# A nanobody against acyl carrier protein

The starting design is a nanobody (VHH) set against a helix and neighbouring surface of acyl carrier protein from Pseudomonadota.

Target sequence: MTNEEQSRTDIRRFVLEDLLLNDAASMPKDDESFLDTGTIDSTGVLEIVMFLEQSYKFKVLDRELVPENLDSIDRLVDFVKRKTHAA

Starting design: QVKLQESGGGLVQPGGSLRLSCASSVPISSLNVMGWYRQAPGKQRELVAGISTNGTTLYADSVKGRFTISRDDAKNTVFLQMNSLTTEDTAVYYCNALVAGRGQYYLYWGQGTQVTVSS

This is the structural model for those sequences.
Amino acid sequence: MTNEEQSRTDIRRFVLEDLLLNDAASMPKDDESFLDTGTIDSTGVLEIVMFLEQSYKFKVLDRELVPENLDSIDRLVDFVKRKTHAA
Amino acid sequence: QVKLQESGGGLVQPGGSLRLSCASSVPISSLNVMGWYRQAPGKQRELVAGISTNGTTLYADSVKGRFTISRDDAKNTVFLQMNSLTTEDTAVYYCNALVAGRGQYYLYWGQGTQVTVSS
């Protein structure tokens, strides 16, 4: 399993278990916006930041706290890849 | 437009307590998430605690059980109660508000209040 495949698996599990509280019917597609689909409200942005920092041992900088980095599974996978050089 | 003002920092001995306050120029019911970050010398700013308009809270692992975030909508103020302080809690503490808009997150920051834990 590649590092990207492992991150995607971990991020999907976080979304299902922590953001959706195991409501699998509400699970977004990997390219769907968390805010647009109702996967999170704005409080979920901080939950995502906490998850990333604890799981991958990097800090999310102020300038990185943007939807382009955080607002879908695909964006989170790409962000983790950039922050960890896991390619 | 949103102005945040921290207060309550100071010098405290290890094991002591402080209560930080963050006053908002707008009703805090209009701010989706408020929280506290801290920045120690030579380190990046890190999230400490957050609270939503509906009262949902979250905490960094390093402060769970010792810090409590709360809100008082009538006073337009968010608080951080800090107990069992150690020298590793020494930092400037910043109040923050986050509003998720269409296509953008909006961040508002206070000026910071110094907390120094020293034996």

Numbering is sequential along each chain rather than by antibody convention. Target residues are always marked as such; the rest are the binder's.

N32 and V33 in CDR1, S52 and L58 in CDR2, and framework L47 line the target helix from S42 to M50. In CDR3, L98, A100 and Y105 cover a largely nonpolar patch that includes target L35, V45, L65, V66, P67 and L70. Framework R45 and E46 form salt bridges with target D62 and K59, respectively.

All structures and effects of substitutions here come from a prediction model, not from measurement. Each mutant is compared with the parent, the best design so far.

## The helix and the patch beside it

In CDR3, L98 touches target V45, and Y105 spreads over target V45, L65, V66, P67 and L70. Does L98F + Y105M still hold the target as well?

Prediction: No, far less well, and it is set aside. The model finds no reliable placement. Reshaping two neighbours together may upset their shared packing, but neither can be blamed alone.

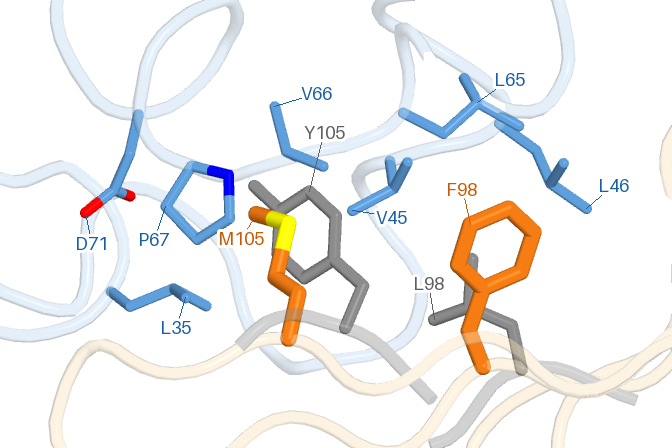
L98F + Y105M near target V45, L46 and L65, with old side chains gray, new ones orange and target residues blue. The close-ups each come from a single predicted structure, whose polar contacts are dashed; only those that persist from model to model count as bonds in the text.

N32 rests against target S42, while T56 in CDR2 has no lasting contact. Does binding get worse or better with N32D + T56R?

Prediction: Better, most likely, and this becomes the parent. D32 hydrogen-bonds to target S42, and R56 forms a salt bridge with target E47. Either could help: a carboxylate suits a hydroxyl, and arginine complements an acidic surface.

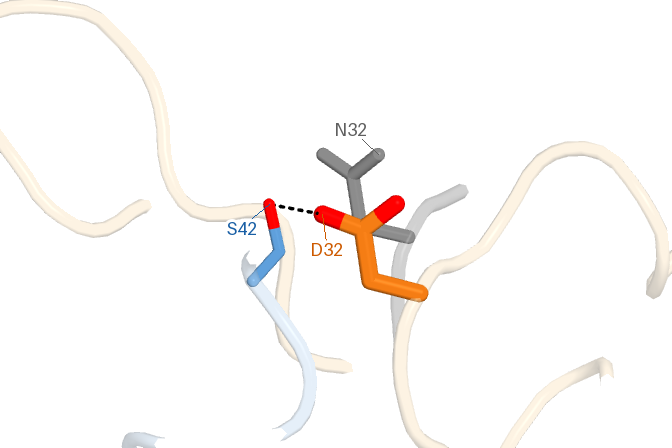
N32D beside target S42.

L58 lies on target L46 and M50, and G103 in CDR3 grazes target P67. Could L58H + G103Y give a tighter hold?

Prediction: No, a looser one, so the parent stays. The pose is uncertain. Polar histidine may suit those greasy neighbours poorly, though the bulky tyrosine could also be responsible.

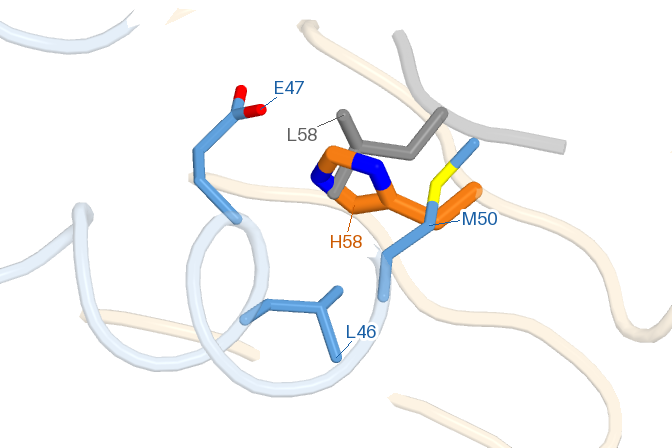
L58H near target L46, E47 and M50.

A100 touches target S42, and Y105 covers the nonpolar patch. Does A100E + Y105L hold on as well as the parent?

Prediction: No, much less well, and it is dropped. No dependable pose emerges. Glutamate may bring unwelcome bulk and charge, and leucine may cover the patch poorly.

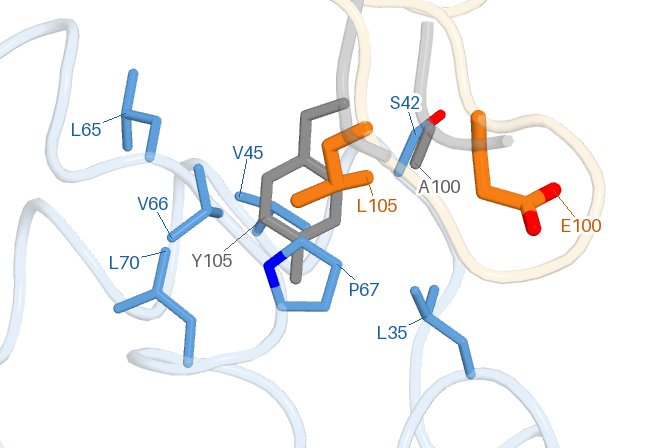
A100E + Y105L near target S42, V45 and L65.

## CDR3 and its neighbours

L98 contacts target V45, R102 has no regular partner, and Q104 brushes target P67. Is binding worse or better with L98F + R102S + Q104V?

Prediction: Far better, and this is the new parent. F98 reaches target S42, V45, L46 and L65, whereas S102 and V104 only skim the surface. Y105 adds target L35, although the bridge from E46 to target K59 goes. The ring's broader packing is a plausible cause, but it is not isolated, and F98 fared badly in the first mutant.

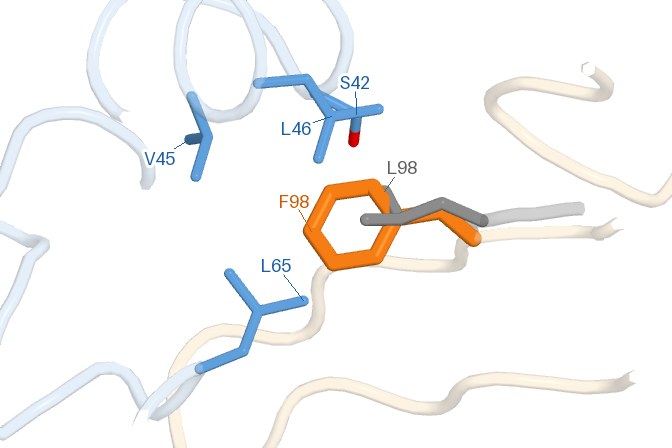
L98F among target S42, V45, L46 and L65.

V104 grazes target P67, and Y105 spans the patch from target L35 to L70. Could V104E + Y105F tighten the hold?

Prediction: No, it stays similar, and the parent is retained. F105 keeps the same partners, E104 remains peripheral, and framework W109 gains a hydrogen bond to target D62. The tyrosine hydroxyl appears dispensable.

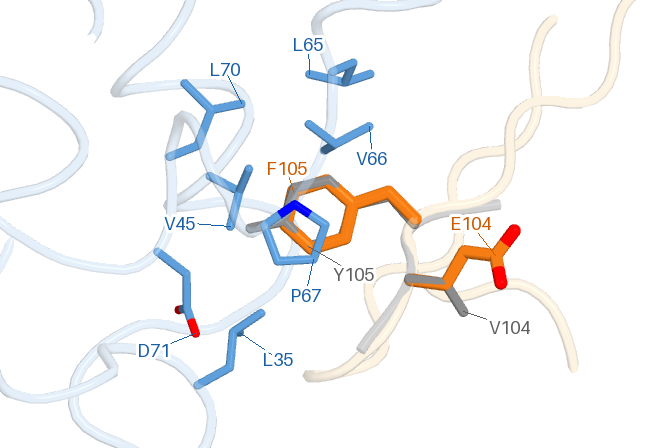
V104E + Y105F near target V45, P67 and L70.

S102 skims target D36, P67 and D71, close to where Y105 covers the patch. Does S102N + Y105Q keep the parent's hold?

Prediction: No, it holds far less well and is discarded. Its placement is unresolved. Glutamine's amide probably makes a poor cover for nonpolar residues, though N102 may contribute.

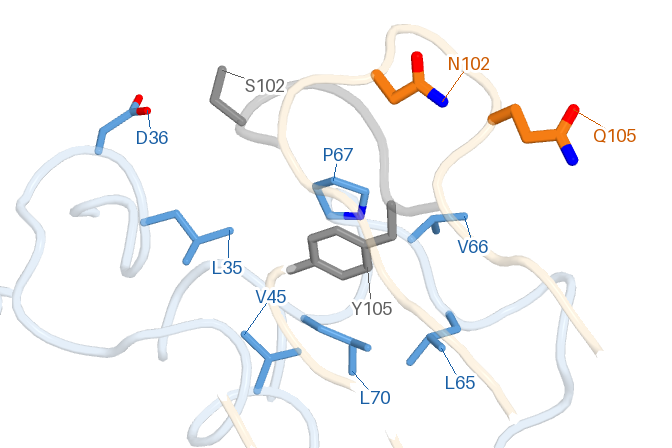
S102N + Y105Q laid onto the parent's pose, near target D36, V45 and P67.

R56 now bridges to target D41 and E47 and touches target T43; Y105 lies on the patch. Which way does binding move with R56N + Y105K?

Prediction: Much worse, so nothing carries forward. There is no trustworthy pose. Asparagine cannot form those salt bridges, and lysine would put a charge on a greasy surface; both could be costly.

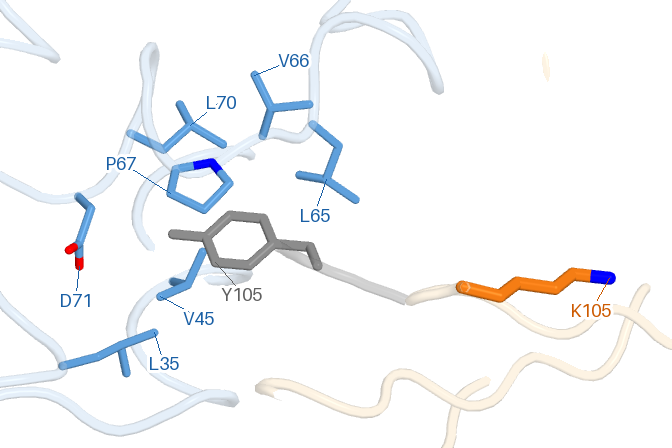
Y105K laid onto the parent's pose, near target V45, L65 and L70.

F98 and Y105 both press on target V45 and L65. Could F98L + Y105R grip more tightly?

Prediction: No, far more loosely, and the parent stands. The model cannot place it convincingly. Removing both rings while adding a charge likely undermines the nonpolar packing.

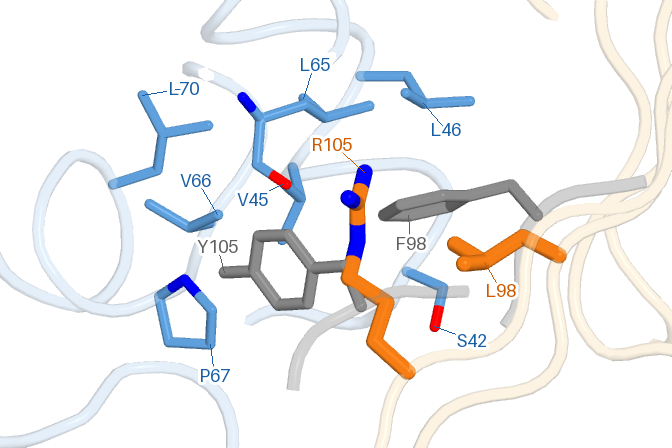
F98L + Y105R laid onto the parent's pose, near target V45, L46 and L65.

S52 makes only glancing contact with target T43, while Y105 covers the patch. Does S52I + Y105R hold on as well?

Prediction: No, far less well, and it too is dropped, with no settled pose. Arginine at 105 is common to this mutant and the previous one, making it the likelier culprit without clearing I52.

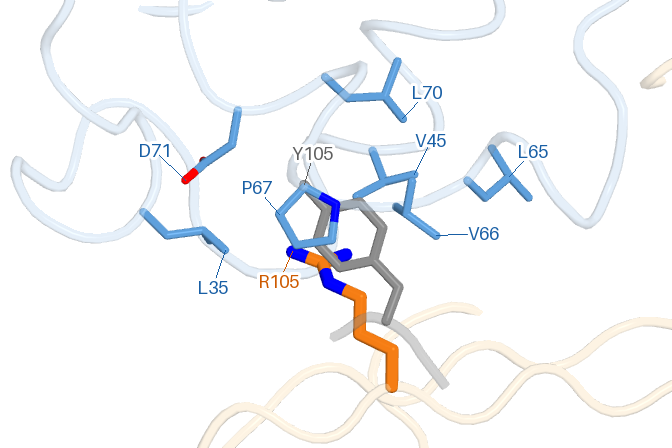
Y105R near target V45, L65 and P67.

## The rim and centre of the interface

In CDR3, G103 brushes target P67, and L107 touches target D62 and L65. Is binding worse or better with G103K + L107M?

Prediction: Better, and this becomes the parent. K103 remains marginal, and M107 keeps only target L65. New hydrogen bonds join the A100 backbone to target S42 and S102 to target D36, while Y105 loses target L35 and L58 loses target E47. The gain may come indirectly, from the loop settling differently.

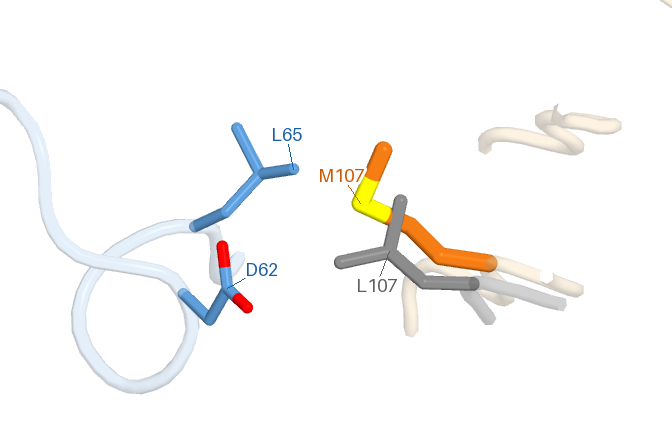
L107M beside target D62 and L65.

D32 hydrogen-bonds to target S42, R56 pairs with target D41 and E47, and Y105 sits on the patch. Could D32H + R56I + Y105I strengthen the hold?

Prediction: No, it is far weaker, and the parent stays. No credible pose is found. Three contact points change together, so lost polar pairing and a poorly fitting isoleucine at 105 are both possible causes.

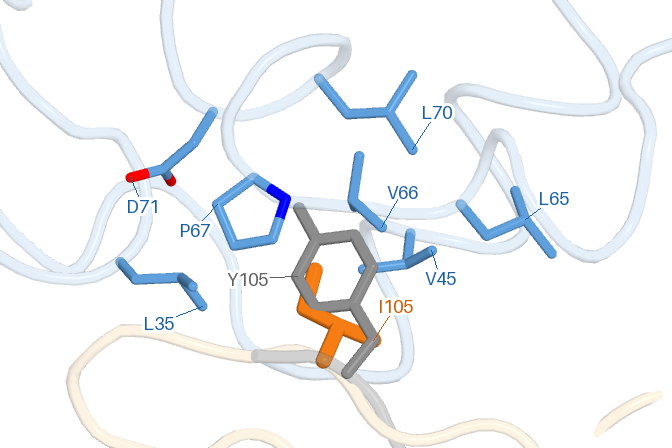
Y105I near target V45, L65 and L70.

S52 grazes target T43; A100 touches target L35 and hydrogen-bonds through its backbone to target S42. Does S52H + A100F hold just as well?

Prediction: No, much less well, and it is set aside. H52 hydrogen-bonds to target S42, and F100 contacts target L35, D41, S42 and V45. However, D32 leaves target S42, and S102 loses its bond to target D36. The larger side chains may displace better interactions than they supply.

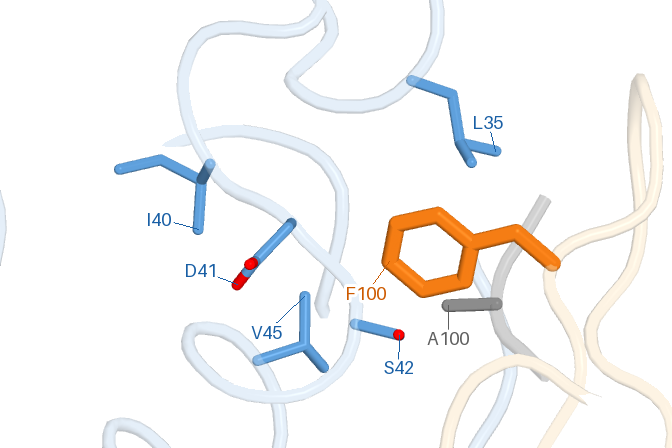
A100F among target L35, D41, S42 and V45.

## Across the CDR loops

L58 touches target T43, G101 skims target L35 and P67, and Y105 covers the patch. Does L58V + G101S + Y105M bind worse or better?

Prediction: Most likely neither, so the parent remains. V58 meets target T43, E47 and M50, S101 stays peripheral, and A100 packs less. M105 keeps target L65, V66, P67 and L70, losing target V45. Flexible, nonpolar methionine can apparently replace the ring in this setting.

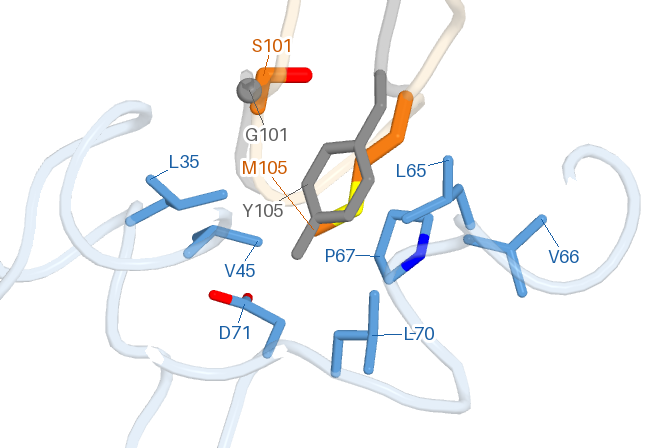
G101S + Y105M near target L35, L65 and P67.

S30 in CDR1 and Y106 in CDR3 have no stable contacts; G101 borders the patch that Y105 covers. Could S30N + G101S + Y105M + Y106L give a tighter hold?

Prediction: Yes, and it becomes the parent. M105 retains the tyrosine's partners, including target V45, and L58 regains target E47. N30 and L106 make no steady contact, S101 remains marginal, and A100 loses its packing and hydrogen bond. These contacts do not clearly explain the gain.

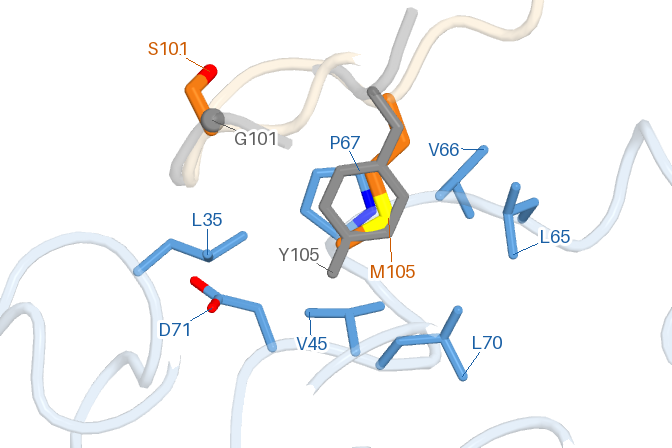
G101S + Y105M near target V45, L65 and L70.

Neither S29 nor M34 in CDR1 consistently touches the target. Does S29T + M34V still hold on as well?

Prediction: Yes, about as well, and the parent is kept. Neither replacement engages the target, which probably explains the indifference.

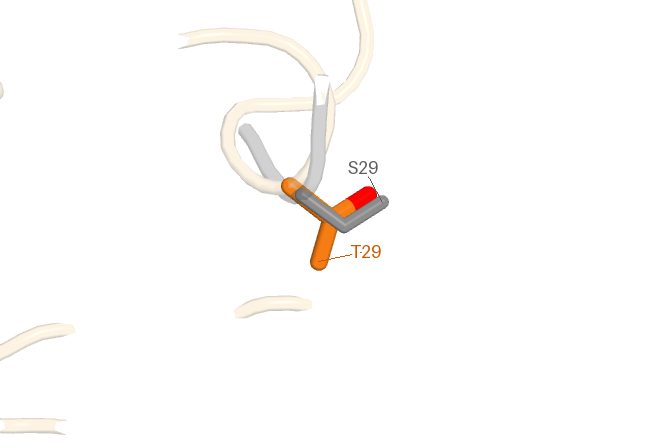
S29T, with no target residue close enough to draw.

V33 rests on target S42, T43 and L46. Y59 in CDR2 grazes target M50, A100 target L35 and S42, and K103 target P67. Is binding worse or better with V33I + Y59V + A100V + K103T?

Prediction: Far worse, so it is not kept. I33 and T103 keep their partners, V59 loses contact, and V100 presses on target L35 and S42. D32 loses its hydrogen bond to target S42, and F98 its packing there. Crowding around that serine is plausible, though no substitution is isolated.

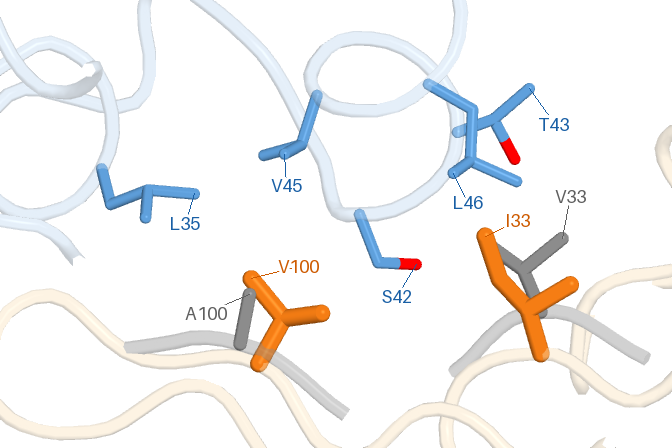
V33I + A100V near target L35, S42, T43 and L46.

## What the target wants

The best design combines S30N + N32D + T56R + L98F + G101S + R102S + G103K + Q104V + Y105M + Y106L + L107M. It is predicted to bind far better than the start, with a confidently modelled interface.

Final design: QVKLQESGGGLVQPGGSLRLSCASSVPISNLDVMGWYRQAPGKQRELVAGISTNGRTLYADSVKGRFTISRDDAKNTVFLQMNSLTTEDTAVYYCNAFVASSKVMLMYWGQGTQVTVSS

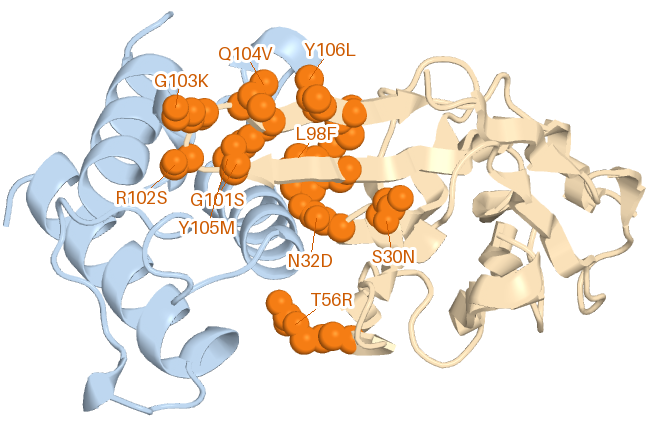
The final complex, with target pale blue, binder pale orange and side chains changed from the start as orange spheres.

The predictions favor a nonpolar centre: phenylalanine at 98 against target V45 and L46, valine at 33 on the helix, and leucine or valine at 58. Position 105, over target V45, L65, V66, P67 and L70, takes tyrosine, phenylalanine or, depending on the surrounding sequence, methionine. M107 adds packing on target L65.

Around that centre, they favor matched polar partners: D32 for target S42, R56 for target D41 and E47, R45 for target D62, and S102 for target D36.

They argue against charged, polar or branched aliphatic replacements at 105, and against enlarging A100 or S52 near target S42 and T43. Because every substitution came with others, these preferences are inferred from combinations.